The target is an integrase from an unclassified Mesorhizobium, possibly a single domain of it.

Target sequence: MPDISPEDSRDFLRGIITRNKEREDGRSFKVIVHMTREEATKIWAAKRWLDVYREWGVGIEETDFTIDYVRKFLGELIEGLKVQKGAEEMTIMFKRRGLNILTAAELHLDRYVIMRSAPDRSKSWKGKK

Starting binder sequence: NLFKESQELYEKLKEKVPGVKAVLFQTAGGPVPKPEFDSDSKDVKELAKKLDKLFEKLMDSDDDEEDLKIVKDINKLQADFLKKN

Folding the sequences together gives this model.
């Protein structure tokens, strides 16, 4: 059910990473993320677009965390979010490694966005963000 | 598996203790719901204190195998509470 674009889901992950990367310098190992139920659907969309990318298979470049690994991580996160059913706001505590895995998920998703658009824009990408 | 057990124990706690909510603690191995209580019960307050210490330990851990041991301890604590209450 990805009515949410891969760009939008990527941007949501990127926002989480960026906000918490800046706080890292003055904080412990823990990362706290608050989101609405509507925002949490963007994690679900990110997982589904990574599933699409994995099946398509074109241009996947593995990092420290493979696309299959990050898909599993997100799938388990989505399953866990069900315990907060009915909550007005969802709160997730990530360890530093969890944030690193989210970073890898964002990188794979961003690569998918680039690769699916590539033929017309490969040399001089000036696209909006 | 330990993470599915954690979620089931949380649901049982939610049935037994009114008003409990969860904060989701995402480890590399999986999600662990931490119940947050709003109860005057001495037994619930004692459970909450013990869980707070275990979740602090879980979040301070840098080792996936240690994570599993801590989750097992969290699960046992909750299971013991449910059996007694």
């Amino acid at each position: 059910m990805p009515d949410i674009s891969p760009e939008d889901s990527r941007d949501f992950l990127r926002g989480i990473i960026t906000r918490n990367k800046e706080r890292e310098d003055g904080r412990s190992f823990k990362v706290i993320v608050h989101m609405t139920r509507e925002e949490a659907t963007k994690i679900w969309a990110a997982k589904r677009w990574l599933d699409v990318y994995r099946e398509w298979g074109v241009g996947i470049e593995e990092t420290d965390f493979t696309i299959d690994y990050v898909r599993k991580f997100l799938g388990e996160l989505i399953e866990g979010l069900k315990v907060q059913k009915g909550a007005e706001e969802m709160t997730i505590m990530f360890k530093r490694r969890g944030l690193n895995i989210l970073t890898a998920a964002e990188l794979h998703l961003d690569r998918y966005v680039i690769m699916r658009s590539a033929p017309d824009r490969s040399k001089s990408w000036k696209g909006k963000k | 598996n330990l993470f599915k057990e954690s979620q089931e124990l949380y649901e049982k706690l939610k049935e037994k203790v009114p008003g409990v909510k969860a904060v989701l603690f995402q480890t590399a191995g999986g999600p662990v719901p931490k119940p947050e209580f709003d109860s005057d019960s001495k037994d619930v307050k004692e459970l909450a204190k013990k869980l707070d210490k275990l979740f602090e330990k879980l979040m301070d851990s840098d080792d996936d195998e240690e994570d599993l041991k801590i989750v097992k301890d969290i699960n046992k604590l909750q299971a013991d509470f449910l059996k007694k209450n």

All structures and binding effects described here are computed, not measured.

## Step 1: Q26E

The binder swap Q26E leaves predicted binding about the same. On the binder's first strand, glutamate keeps glutamine's backbone pairing with target M93 and its packing against F73 and F94. It trades target L77 for G98, and adds a salt bridge to R97 and a hydrogen bond to the K95 backbone. The cost of partly burying a charge may offset these new bonds. The starting design remains the running best.

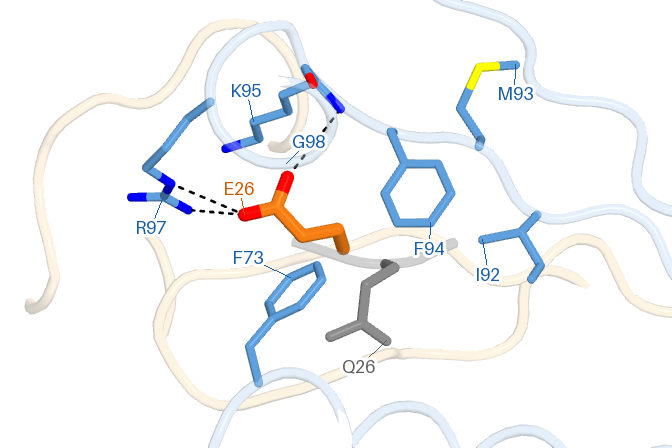
Q26E, with the old side chain gray, the new one orange, and target residues including F73, K95 and R97 blue. Dashes in these pictures mark polar contacts in a single prediction; the text follows the consensus of the predictions, so the two can differ.

## Step 2: T27W/D67W

T27W/D67W is predicted to diminish binding and is dropped. Binder T27, on the first strand, lies against target K95, while D67, on the third helix, forms a salt bridge with it. Tryptophan cannot replace that charge, but the variant cannot be placed reliably on the target, so its contacts are unknown.

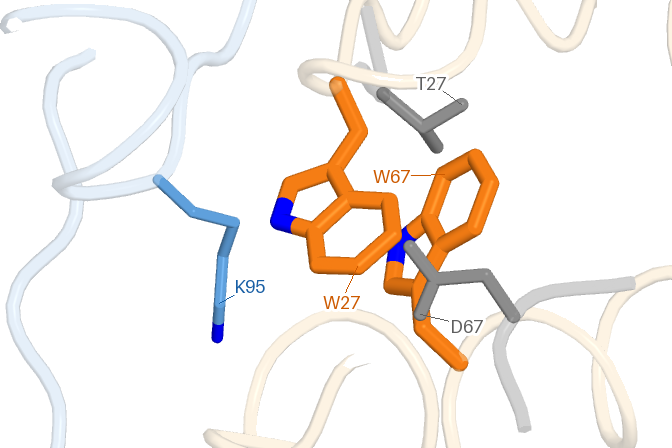
T27W/D67W, shown with target K95.

## Step 3: G30H

G30H comes out level in the prediction and is not kept. The glycine, on the binder's second strand, only grazes target E76, and histidine finds no lasting partner, so the added ring appears to contribute little.

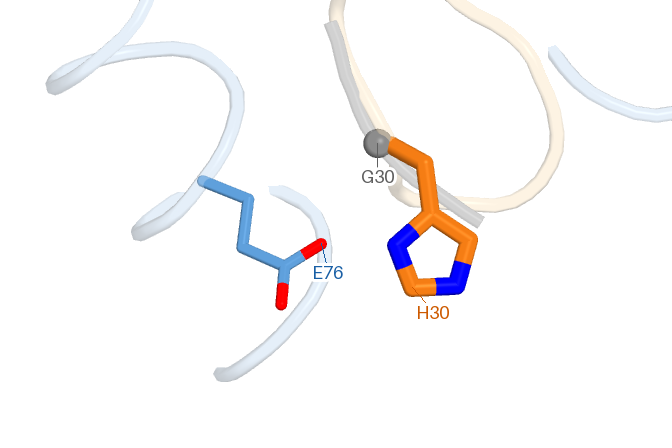
G30H, shown with target E76.

## Step 4: Q7H

With Q7H, predicted binding is essentially unchanged. Glutamine on the binder's first helix brushes target E79, G80 and V83, and histidine settles more firmly against the last two. Closer contact with this target helix brings no evident benefit, and Q7 stays.

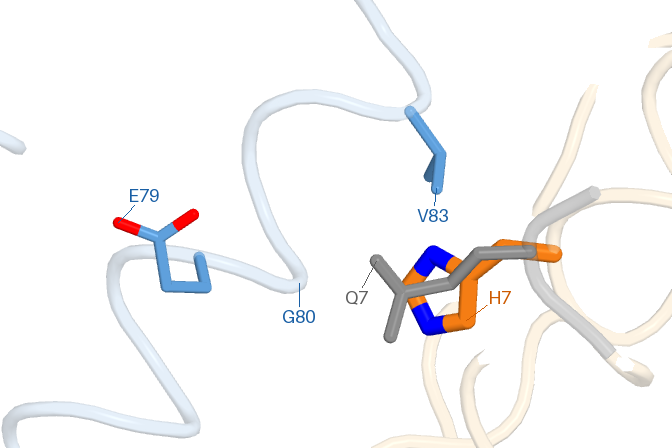
Q7H beside target E79, G80 and V83.

## Step 5: P31M

P31M is predicted to boost binding and joins the running best. Proline on the binder's second strand rests against target E76 and G80, whereas methionine keeps G80 and reaches F73 and L77. A long, flexible, nonpolar side chain plausibly covers this hydrophobic face of the helix better. Meanwhile binder Q26 gives up target L77 and gains a hydrogen bond to the K95 backbone, and binder L24 picks up target I92. The salt bridge from binder D64 to target R97 is lost.

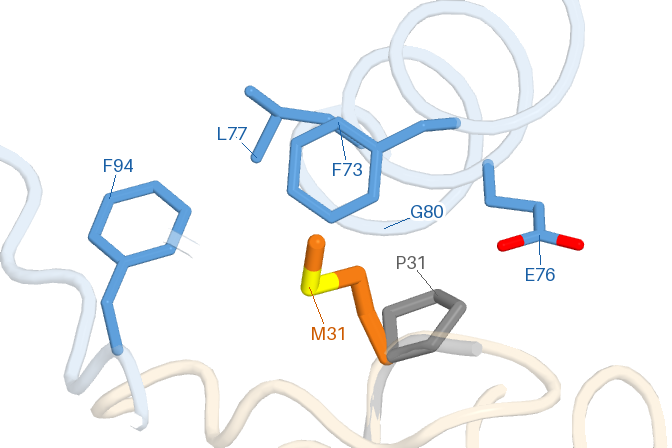
P31M among target F73, E76, L77, G80 and F94.

## Step 6: Q26F

Q26F comes out behind the new running best in the prediction and is set aside. Phenylalanine preserves the backbone pairing and the contact with target F94, and adds L77, G80 and I92. However, it loses target F73 and the hydrogen bond to K95, while binder M31 loses target L77 and binder L24 loses target G80. The ring seems to sacrifice a polar bond for surface that its neighbours already cover.

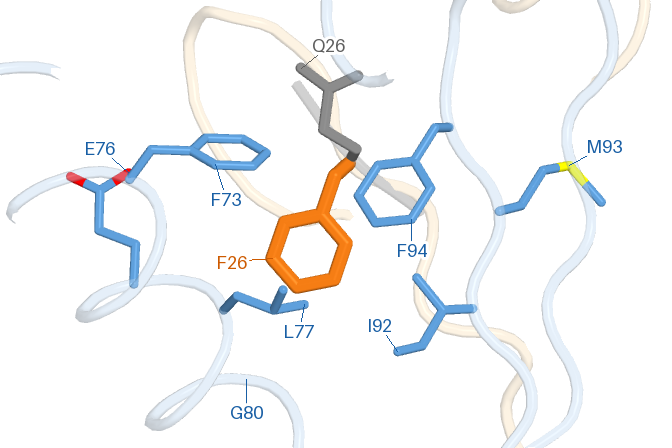
Q26F among target F73, L77, G80, I92 and F94.

## Step 7: Q7A/K34Q

Predicted binding diminishes with Q7A/K34Q, and neither swap is kept. Binder Q7 now sits against target V83, which the shorter alanine hardly reaches. Position 34, on the binder's second strand, has no stable target contact with either side chain. Binder Q26 also loses its hydrogen bond to target K95. Reduced packing may matter, but the two swaps cannot be separated.

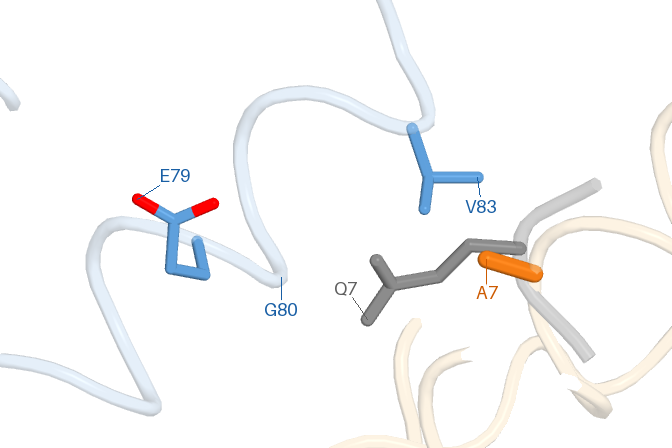
Q7A beside target E79, G80 and V83.

## Step 8: V23M/S61R

V23M/S61R makes no appreciable difference to predicted binding, so the running best stands. On the binder's first strand, methionine keeps valine's contact with target T91 and extends to M93. In a binder loop, arginine retains serine's backbone hydrogen bond to target K95, as suits an interaction that needs no particular side chain.

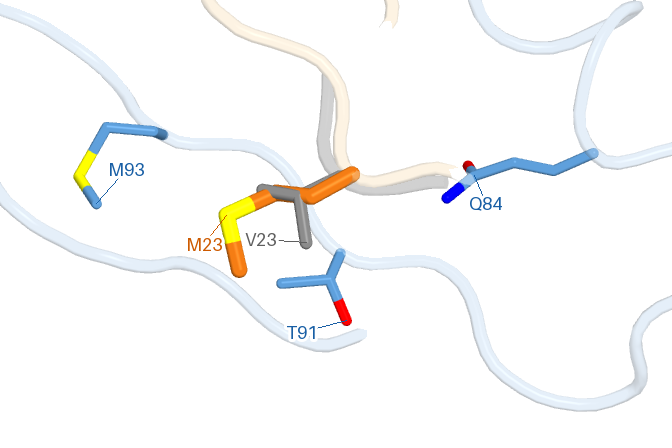
V23M near target Q84, T91 and M93.

## Step 9: L24Y/M59P

L24Y/M59P falls far behind in the prediction and is discarded. Binder L24, on the first strand, nestles among target G80, L81, Q84 and I92. Tyrosine keeps the backbone pairing with target T91 and M93 but packs only against Q84. On the binder's second helix, M59 covers target K30, M93 and K95, while proline merely skims F29 and K95. Hydrogen bonds from binder A22 and Q26 also disappear. An oversized ring, a helix-disrupting proline or both could be responsible.

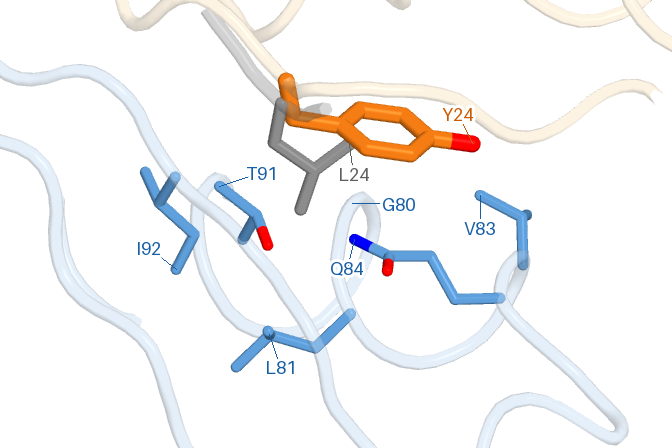
L24Y among target G80, L81, Q84 and I92.

## Step 10: Q26E/D60L

Q26E/D60L comes out ahead in the prediction, and both swaps enter the running best. Binder E26 retains glutamine's contacts and adds packing against target G98 and a salt bridge to R97. On the binder's second helix, D60 has no lasting target contact, while leucine lightly touches target K30. Charge pairing is an appealing explanation, yet Q26E alone is neutral in step 1. The gain could reflect L60, the presence of M31 in the binder, or a combined effect.

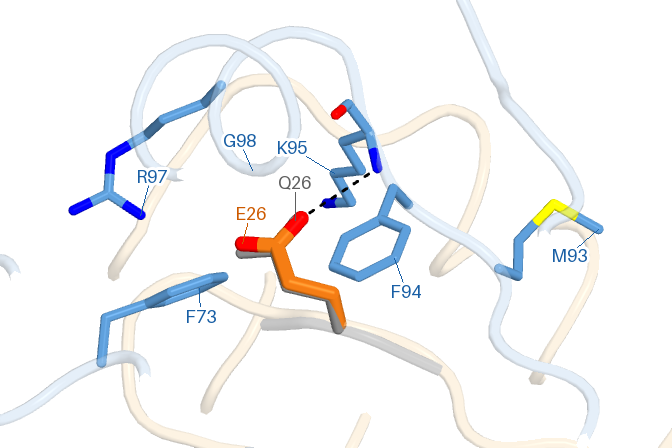
Q26E with target F73, F94, K95, R97 and G98.

## Step 11: L24I/M59F

L24I/M59F is predicted to diminish binding and is not carried forward. Isoleucine, which branches closer to the backbone than leucine, keeps the strand pairing but loses target L81. Phenylalanine retains the contacts of binder M59 with target K30 and M93 and adds K95. Elsewhere, binder E26 loses target G98 and binder M31 gains target E76. A poorer fit at position 24 is plausible, although the phenylalanine may also contribute.

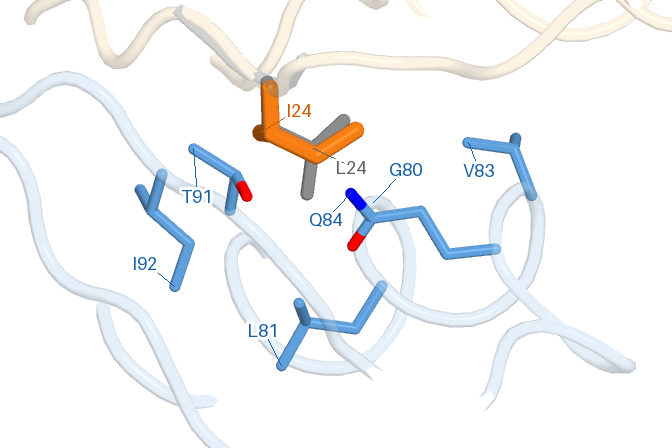
L24I among target G80, L81, Q84 and I92.

## Step 12: F55A/S61T

F55A/S61T boosts predicted binding and becomes the running best. Position 55, on the binder's second helix, makes no persistent target contact before or after, and T61 keeps the loop's backbone hydrogen bond to target K95. The changes lie elsewhere: binder E26 now leans on target K95 and exchanges its packing against G98 for a hydrogen bond to that residue's backbone. Binder A22 replaces L24 against target Q84. The binder may settle differently, but neither swap can be credited alone.

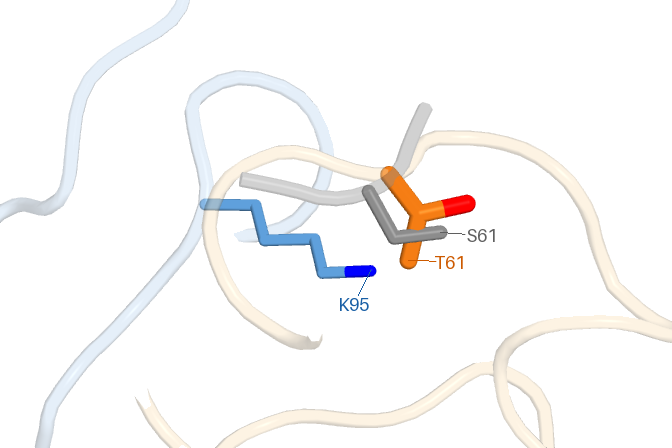
S61T beside target K95.

## Step 13: E11L/A28E

The prediction puts E11L/A28E behind, and the pair is dropped. Position 11, on the binder's first helix, only brushes target V83 as either residue. In a binder loop, A28 grazes target R97, whereas glutamate forms a salt bridge with it and a hydrogen bond to Y69. Binder M59 also gains target F94. These added contacts do not explain the decline.

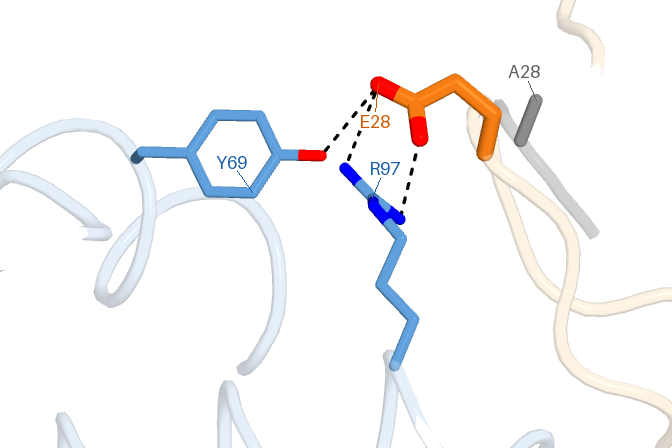
A28E with target Y69 and R97.

## Step 14: T27N

T27N is predicted to diminish binding sharply, so T27 stays. Threonine makes only glancing contact with target R97, as asparagine does with K95. The neighbouring binder E26, however, loses its salt bridge to target R97 and its packing against K95, and binder A22 loses target Q84. Threonine's branched side chain favors strand geometry and may help hold E26 in place.

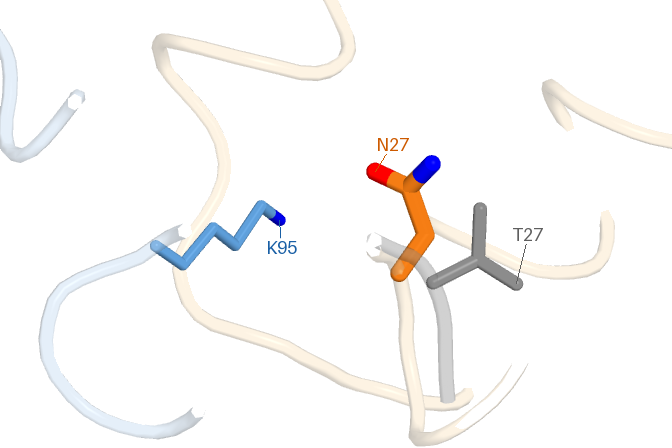
T27N beside target K95.

## Step 15: L24F

L24F comes out far behind in the prediction and is rejected. Phenylalanine keeps the backbone pairing and gains target V83 and Q84, but loses L81. Binder M31 also loses target F73, and binder E26 its hydrogen bond to target G98. All three replacements for L24 give up target L81, suggesting that leucine's shape suits the space between the target's helix and strand.

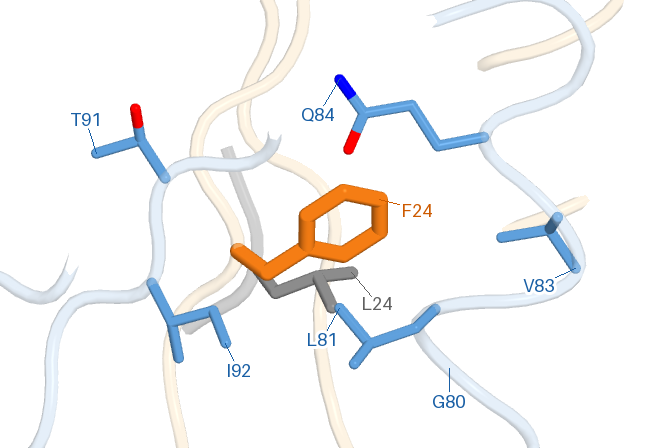
L24F among target G80, L81, V83, Q84 and I92.

## Step 16: A28Y

A28Y greatly diminishes predicted binding and is not kept. Alanine lightly touches target R97, while tyrosine has no stable target contact, and the salt bridge from binder E26 to R97 disappears. Together with step 13, this suggests that the loop is better served by a small residue.

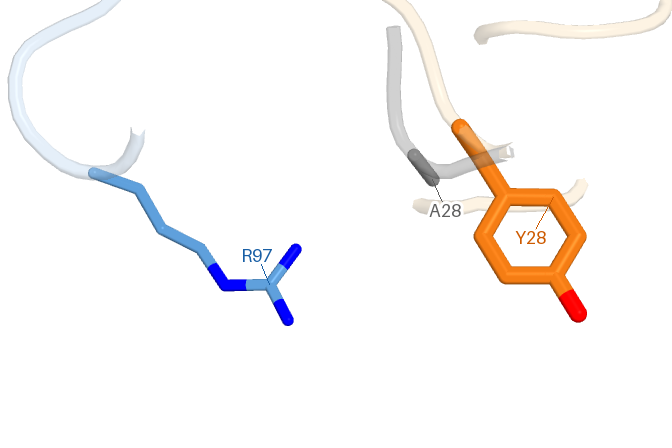
A28Y, shown with target R97.

## What the predictions favor

The overall best is the design from step 12. It carries Q26E/P31M/F55A/D60L/S61T and comes out far ahead of the start in the prediction, with a confidently modelled interface.

Final binder sequence: NLFKESQELYEKLKEKVPGVKAVLFETAGGMVPKPEFDSDSKDVKELAKKLDKLAEKLMLTDDDEEDLKIVKDINKLQADFLKKN

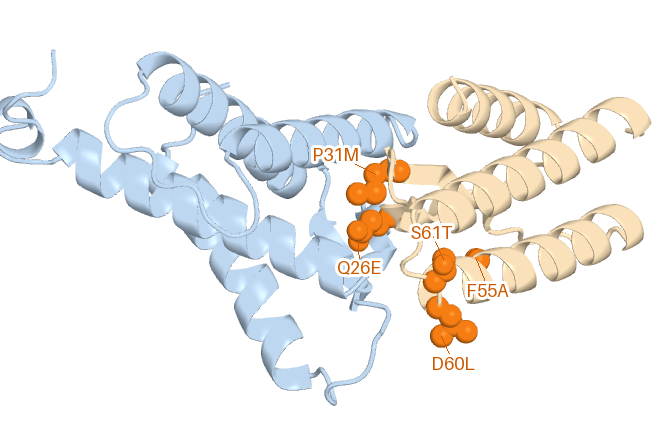
The final complex, with the target pale blue, the binder pale orange and side chains that differ from the start as orange spheres.

The predictions favor a binder strand that pairs with target T91 and M93 through positions 24 and 26. Around it they favor fitted nonpolar side chains: leucine at 24 against target G80, L81 and I92, and methionine at 31 against target F73, L77 and F94. Binder V23, F25 and M59 cover target M93, while binder Q7, Y10 and P33 surround target V83.

At the polar edge, the favored design has glutamate at 26, which engages target R97 and the backbones of K95 and G98, followed by threonine at 27 and a small residue at 28. Target K95 is further held by a salt bridge from binder D67 and backbone hydrogen bonds from L58 and T61.

The predictions disfavor aromatic rings at binder positions 24, 26 and 28, and asparagine at 27. They also warn against adding contacts at the expense of the packing against target L81 or the bonds around binder E26.